# Designing a minibinder against a Cytophagales response regulator receiver protein

The surface covered on the target, a response regulator receiver protein from Cytophagales, comprised two largely hydrophobic helical patches and an intervening loop and strand. All structures and binding outcomes here were computer predictions, not measurements.

Target sequence: MDSNESLSIFIVDDDLFCQNLYEQFIRNLGYTNITLFSDGQECLNRLTDQPDVILLDYRMEPLDGLDVLRKIKRFNPDIYLVVISGQDDLQVAVDALKYGAFDYIIKGQNDFEKIESVLKKIQNVMALLQQRPRGRWQKLLTMLGAI

Starting binder: SEERNRVFLKIFEAIKEIDDPKEQLLLRAVLRVFLNDGDESIDPKTYEKLFNYFKENIKDLTKDDVFDIFEENDVKIGDDNRAELLSIAEIVLN

A model of the two together, with the target as the first chain:
Amino acid sequence: MDSNESLSIFIVDDDLFCQNLYEQFIRNLGYTNITLFSDGQECLNRLTDQPDVILLDYRMEPLDGLDVLRKIKRFNPDIYLVVISGQDDLQVAVDALKYGAFDYIIKGQNDFEKIESVLKKIQNVMALLQQRPRGRWQKLLTMLGAI
Amino acid sequence: SEERNRVFLKIFEAIKEIDDPKEQLLLRAVLRVFLNDGDESIDPKTYEKLFNYFKENIKDLTKDDVFDIFEENDVKIGDDNRAELLSIAEIVLN
Repeated sequence: MDSNESLSIFIVDDDLFCQNLYEQFIRNLGYTNITLFSDGQECLNRLTDQPDVILLDYRMEPLDGLDVLRKIKRFNPDIYLVVISGQDDLQVAVDALKYGAFDYIIKGQNDFEKIESVLKKIQNVMALLQQRPRGRWQKLLTMLGAI
Repeated sequence: SEERNRVFLKIFEAIKEIDDPKEQLLLRAVLRVFLNDGDESIDPKTYEKLFNYFKENIKDLTKDDVFDIFEENDVKIGDDNRAELLSIAEIVLN
């Protein structure tokens, strides 16, 4: 319960209907620390708030979602980034994963179930990494160029 | 190529079905090597074969085995992905 409530989630989608549906679903799962953005640049401006997870709509203007994704991962590679797209495009999915997305989800294809599943997977990975001194792992990964 | 991309997404879907976070973390790092460092001339089926080998043998592999397997199959590992894979292998493998 406490880790669900403390997990900081950004939702970035210029479609306010989708944005609010995802927020309500995620709140119903027990997550309470949710911040909404309709603009990729506004999300980038708030990365200093140190979100744990970003649900990022691929199709945004003027910055496309891959440009936003790359900037997020350059700022903090520890942010878990989930790309959500209205497009069922093979190359977009591969590019998202190539640039460091944790998952790629297509809107309307069991997207709510997939969001629930990916949040659980992220928490399991975070719990695994918390079994080791966090500063030690961050220093090692940084020195070796992994992140 | 479209065939190459289909193989990578097939691998990714298989990774998502894995419940053990240690195994999933390592196999995600393996996929990142395929995606970023893999030579386009390598037969896409080689990646699927390598992935299945890692998945089936993950509990018996050592850290050195992982790197030897890539070398034996002529899959290069870029500097960034090597560091990540090493760190993850130290968590997951003996």

Binder helix 1 lay against target L90, A93, V94 and L97 and reached D103 on the strand. Helix 2 ran from target N124 and L128, past F102, to L97 and K98, while helix 5 also met target L128.

## K63→I

Per the model, this substitution moved binding neither up nor down. Neither side chain at this helix 4 position held a contact with the target, and the starting design was kept.

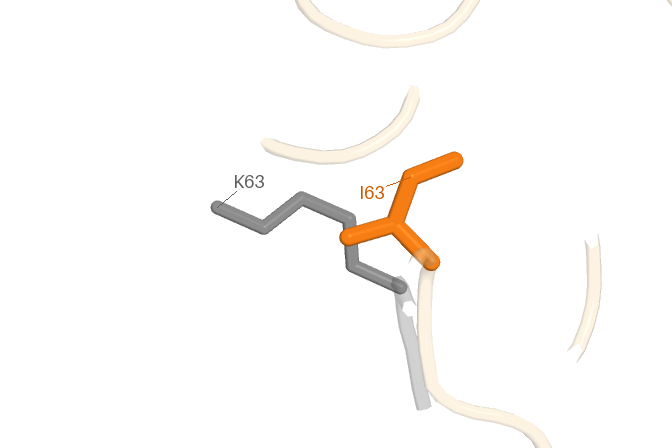
K63→I, with the old side chain gray and the new one orange; target residues, elsewhere blue, were too distant to draw. Only one of the repeated predictions is pictured each time, with dashes for its possible hydrogen bonds; a bond that most other predictions lack is treated as absent in the text.

## A83→G

As far as predicted binding went, A83→G was neutral. The helix 5 alanine had no lasting target contact to lose, and glycine made none. It was not carried forward.

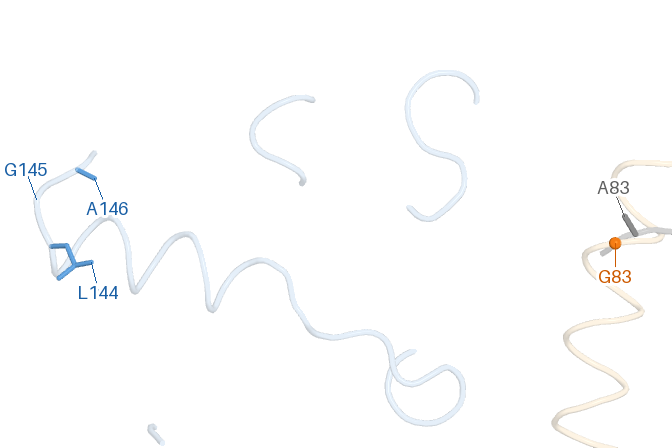
A83→G, shown with target L144, G145 and A146.

## S87→A

With S87→A, computed affinity was maintained. Serine on helix 5 had grazed target L140, and alanine only brushed target L141 and L144. One marginal contact replaced another, and serine stayed.

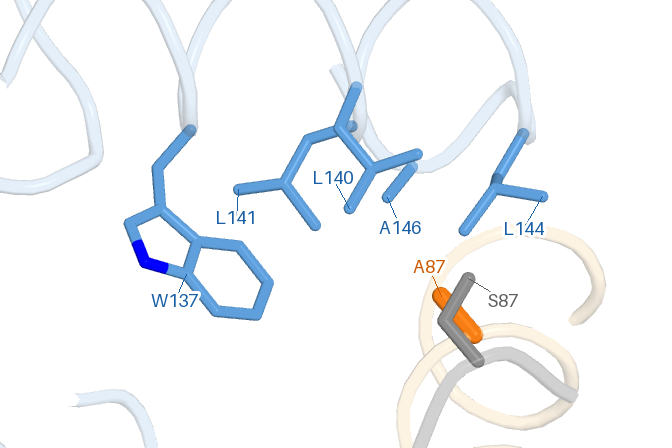
S87→A, with target W137, L140, L141, L144 and A146.

## L35→R

Modelled binding moved downward after L35→R, which was dropped. The helix 2 leucine had rested against target L97 and K98. Arginine kept to L97 and hydrogen-bonded to its backbone, but gave up K98, and the binder shifted.

On helix 1, F12 and E13 gained contacts with target Y104, and K16 settled against target D103. Meanwhile binder N5 lost target L90 and Q91, and binder L9 lost target V94. The new contacts apparently did not repay the loosening at the hydrophobic patch.

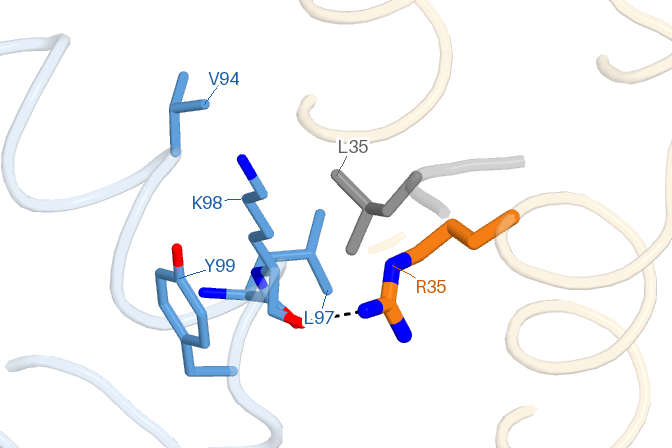
L35→R beside target V94, L97, K98 and Y99.

## R32→Q

For predicted binding, R32→Q was beneficial, and this mutant became the best design so far. Arginine on helix 2 had found no stable partner, whereas glutamine hydrogen-bonded to the backbone of target L97. Binder L25 also came to rest on target L128 and L129. The shorter, neutral amide probably suited the distance to that backbone and helped seat the helix.

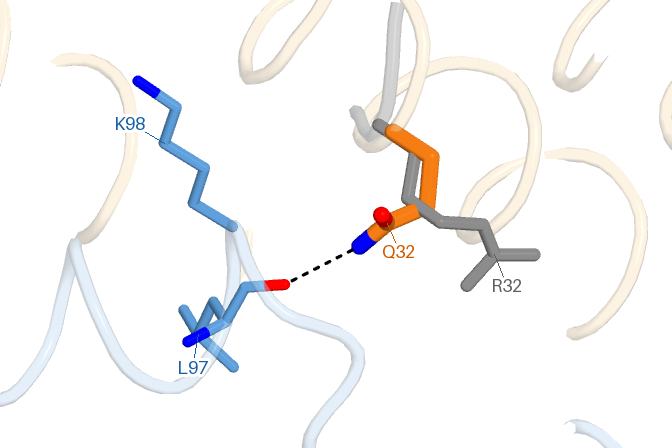
R32→Q beside target L97 and K98.

## R28→E

R28→E, made in the Q32 design, worsened computed affinity greatly and was discarded. The helix 2 arginine had lain against target F102 and hydrogen-bonded to its backbone. Glutamate hardly reached it, and binder L25 lost target L129, although binder I91 picked up target R132. A carboxylate cannot donate a hydrogen bond to a backbone carbonyl as arginine can, which plausibly explained much of the loss.

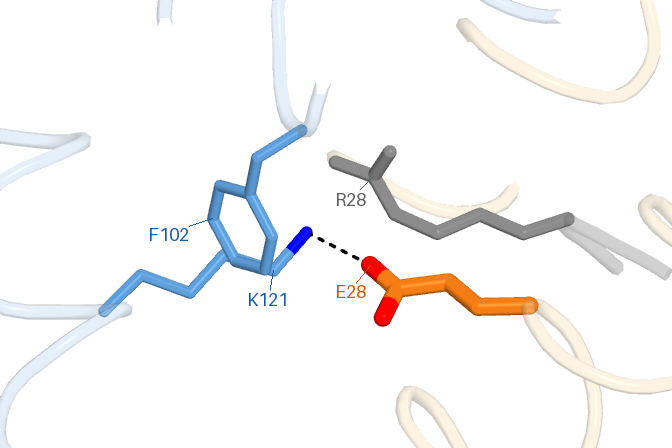
R28→E, with target F102 and K121.

## L25→A

Relative to the best design so far, L25→A left modelled binding about level and was not adopted. Leucine on helix 2 had packed against target L128 and L129; alanine only skimmed these and V125. Helix 5 may have compensated, since its E84 formed a salt bridge with target R132 and its I91 gained target L129 and R132.

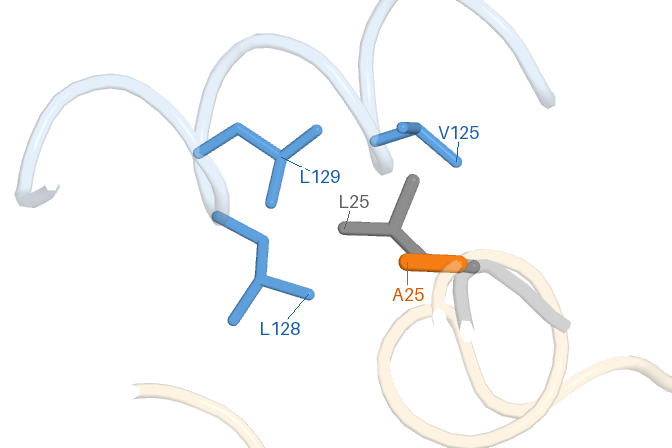
L25→A near target V125, L128 and L129, with the old binder laid onto the new pose.

## L25→F

In terms of predicted binding, L25→F was strongly detrimental, so leucine remained. Phenylalanine kept target L129 but lost L128, while binder K16 gained packing against target D103. Since alanine had been tolerated, the likelier problem was fitting a rigid ring against the target helix, rather than lost contact alone.

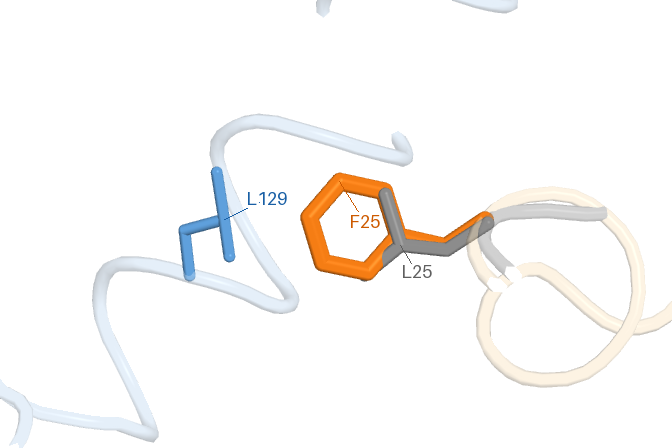
L25→F near target L129, with the old binder superposed on the new pose.

## L35→I

With L35→I, expected affinity worsened, and the mutant was set aside. Isoleucine touched target L97 and K98 just as leucine had, and binder I91 gained target R132, so the contacts did not explain the decline. Branching close to the backbone may have suited this helical site less well.

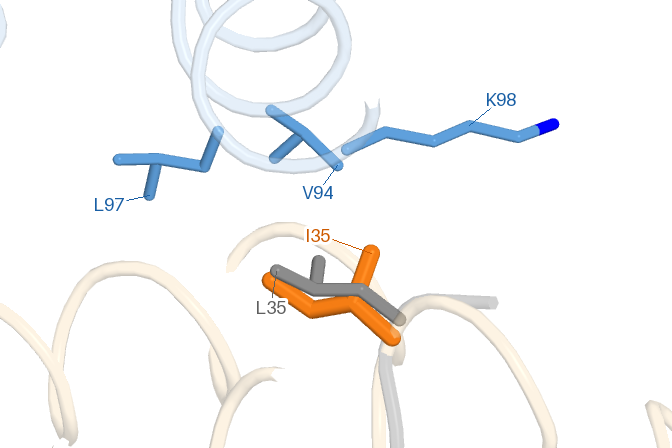
L35→I beside target V94, L97 and K98.

## L9→E

Per the model, binding fell after L9→E, which was not kept. Leucine on helix 1 had sat among target L90, A93 and V94. Glutamate retained only L90 and brought its charge near target D88. Binder R6 also lost target L90, though binder L25 and I91 gained target V125 and R132, respectively. Lost hydrophobic packing and repulsion between acids probably both contributed.

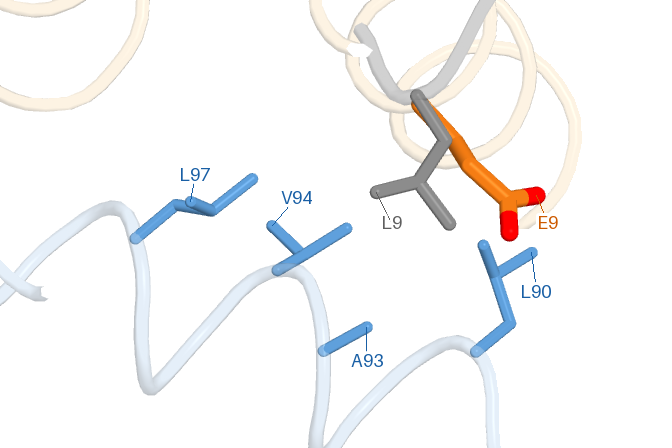
L9→E, with target L90, A93, V94 and L97.

## E2→R

As for predicted binding, E2→R was neutral and went no further. At the start of helix 1, both side chains merely grazed target L90, presumably too peripherally for the charge reversal to matter.

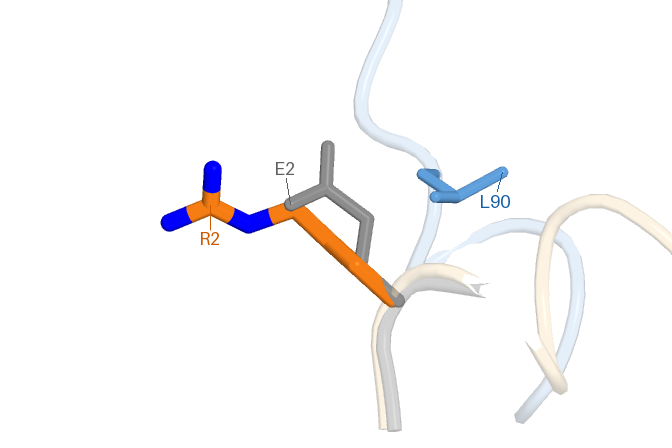
E2→R near target L90.

## N36→H

Computed affinity held steady with N36→H. Histidine reproduced both roles of this helix 2 asparagine, lying against target K98 and hydrogen-bonding to its backbone. Binder L25 lost target L128 at no evident cost. Asparagine was retained.

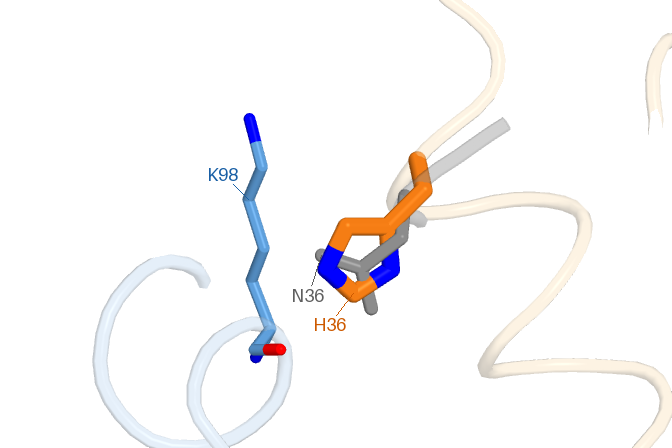
N36→H beside target K98.

## K16→R

Modelled binding moved upward after K16→R, which joined Q32 in the best design so far. Lysine on helix 1 had made a salt bridge with target D103 and, through its own backbone, a hydrogen bond to target K121. Arginine kept both and added a hydrogen bond to the backbone of target Y104, while binder L25 gained target V125. The guanidinium group's ability to serve two partners apparently outweighed its approach to the positively charged target K114.

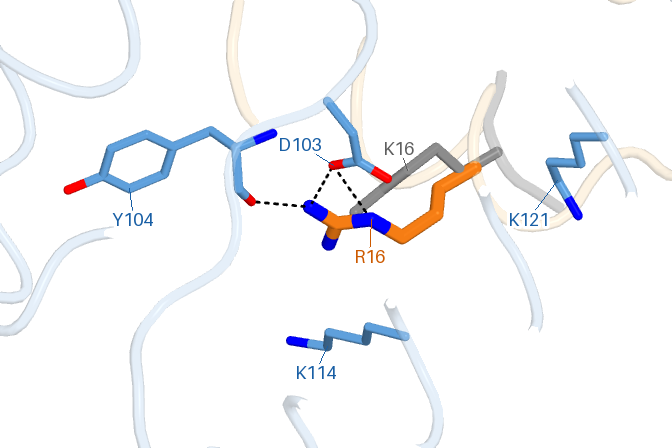
K16→R among target D103, Y104, K114 and K121.

## N5→R

As far as predicted binding went, N5→R made little difference and was left behind. Asparagine on helix 1 had touched target L90 and V94 and hydrogen-bonded to Q91. Arginine kept that bond and the V94 contact, trading packing on L90 for packing on Q91 in a seemingly even exchange.

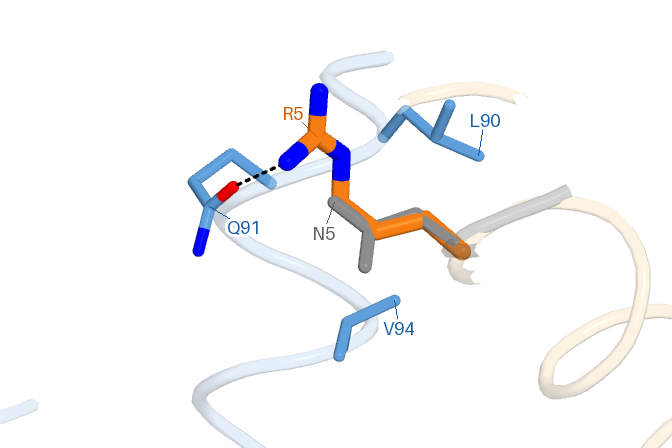
N5→R, with target L90, Q91 and V94.

## R16→T

R16→T worsened computed affinity, so arginine stayed. Threonine preserved the main-chain hydrogen bond to target K121 but lost the salt bridge to target D103 and the bond to Y104. It was probably too short to reach the strand, and removing the charge near target K114 did not make up the difference.

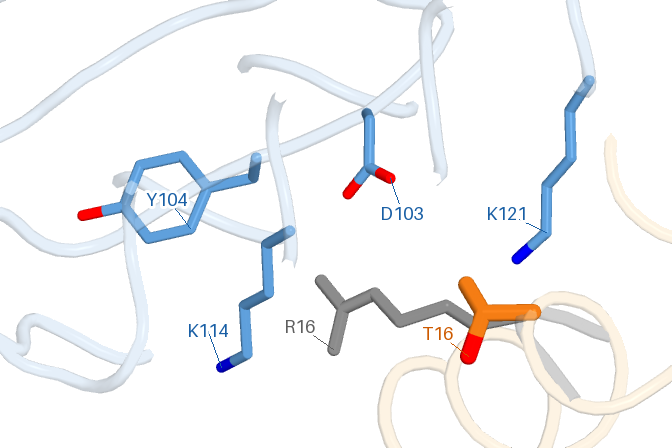
R16→T among target D103, Y104, K114 and K121.

## L25→F

Made again, now alongside R16, L25→F moved modelled binding downward, though less steeply than before, and was dropped. Phenylalanine contacted target V125, L128 and L129 just as leucine had. The contacts thus offered no explanation, although a poorly fitting ring remained consistent with both results.

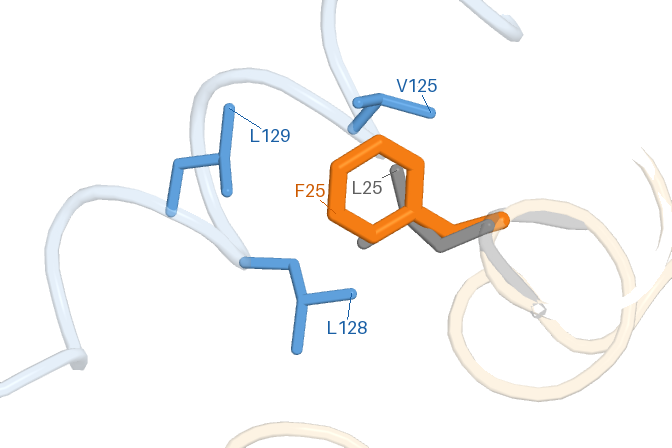
L25→F beside target V125, L128 and L129.

## K55→F

For predicted binding, K55→F was neutral. Neither lysine nor phenylalanine at this helix 3 site engaged the target consistently, and lysine was kept.

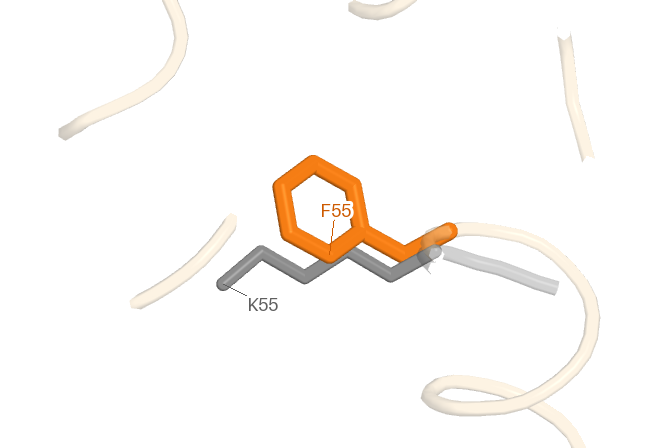
K55→F, with no target residue near enough to draw.

## I91→V

With I91→V, expected affinity was maintained. Valine on helix 5 lay against target L128 as isoleucine had, suggesting that the extra carbon was dispensable. The substitution was not adopted.

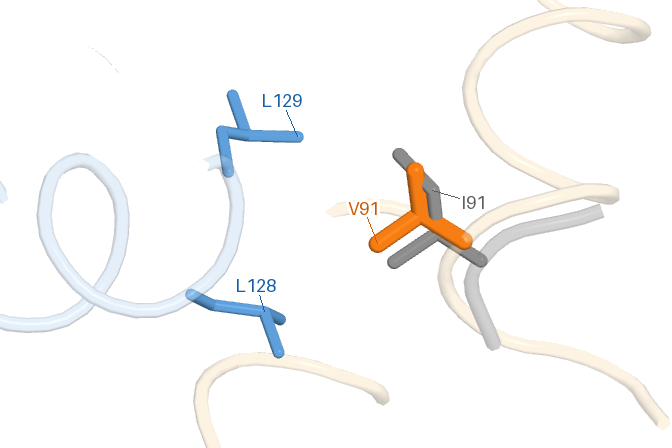
I91→V near target L128 and L129.

## The resulting design and its interface

The best design overall was K16→R/R32→Q, which had a confidently modelled interface and was predicted to bind better than the start.

Final binder: SEERNRVFLKIFEAIREIDDPKEQLLLRAVLQVFLNDGDESIDPKTYEKLFNYFKENIKDLTKDDVFDIFEENDVKIGDDNRAELLSIAEIVLN

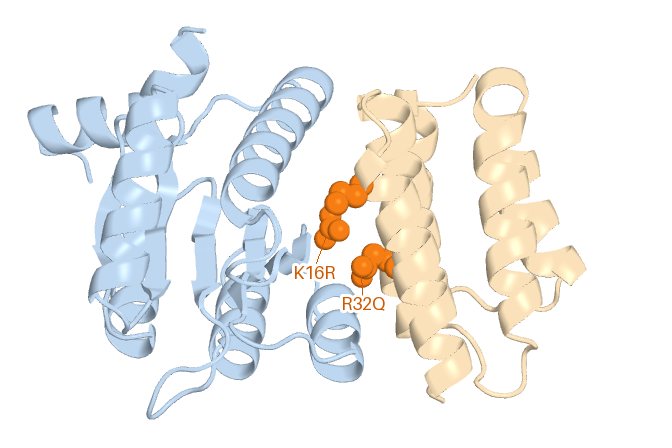
The final complex, with the target pale blue, the binder pale orange and the K16→R/R32→Q side chains as orange spheres.

The predictions favored hydrogen bonds to the target's backbone in the middle of the site: binder R16 to target Y104, with a salt bridge to D103, binder R28 to target F102, and binder Q32 to target L97. Around these they favored leucine at binder position 9, against target L90, A93 and V94, and at 35, against target L97 and K98.

Binder position 25 accepted leucine or alanine, 5 asparagine or arginine, 36 asparagine or histidine, and 91 isoleucine or valine. The substitutions at 2, 55, 63, 83 and 87, with little or no target contact before or after, changed little. The predictions argued against glutamate at 9 or 28, a short side chain such as threonine at 16, an aromatic ring at 25, and arginine or even the closely related isoleucine at 35.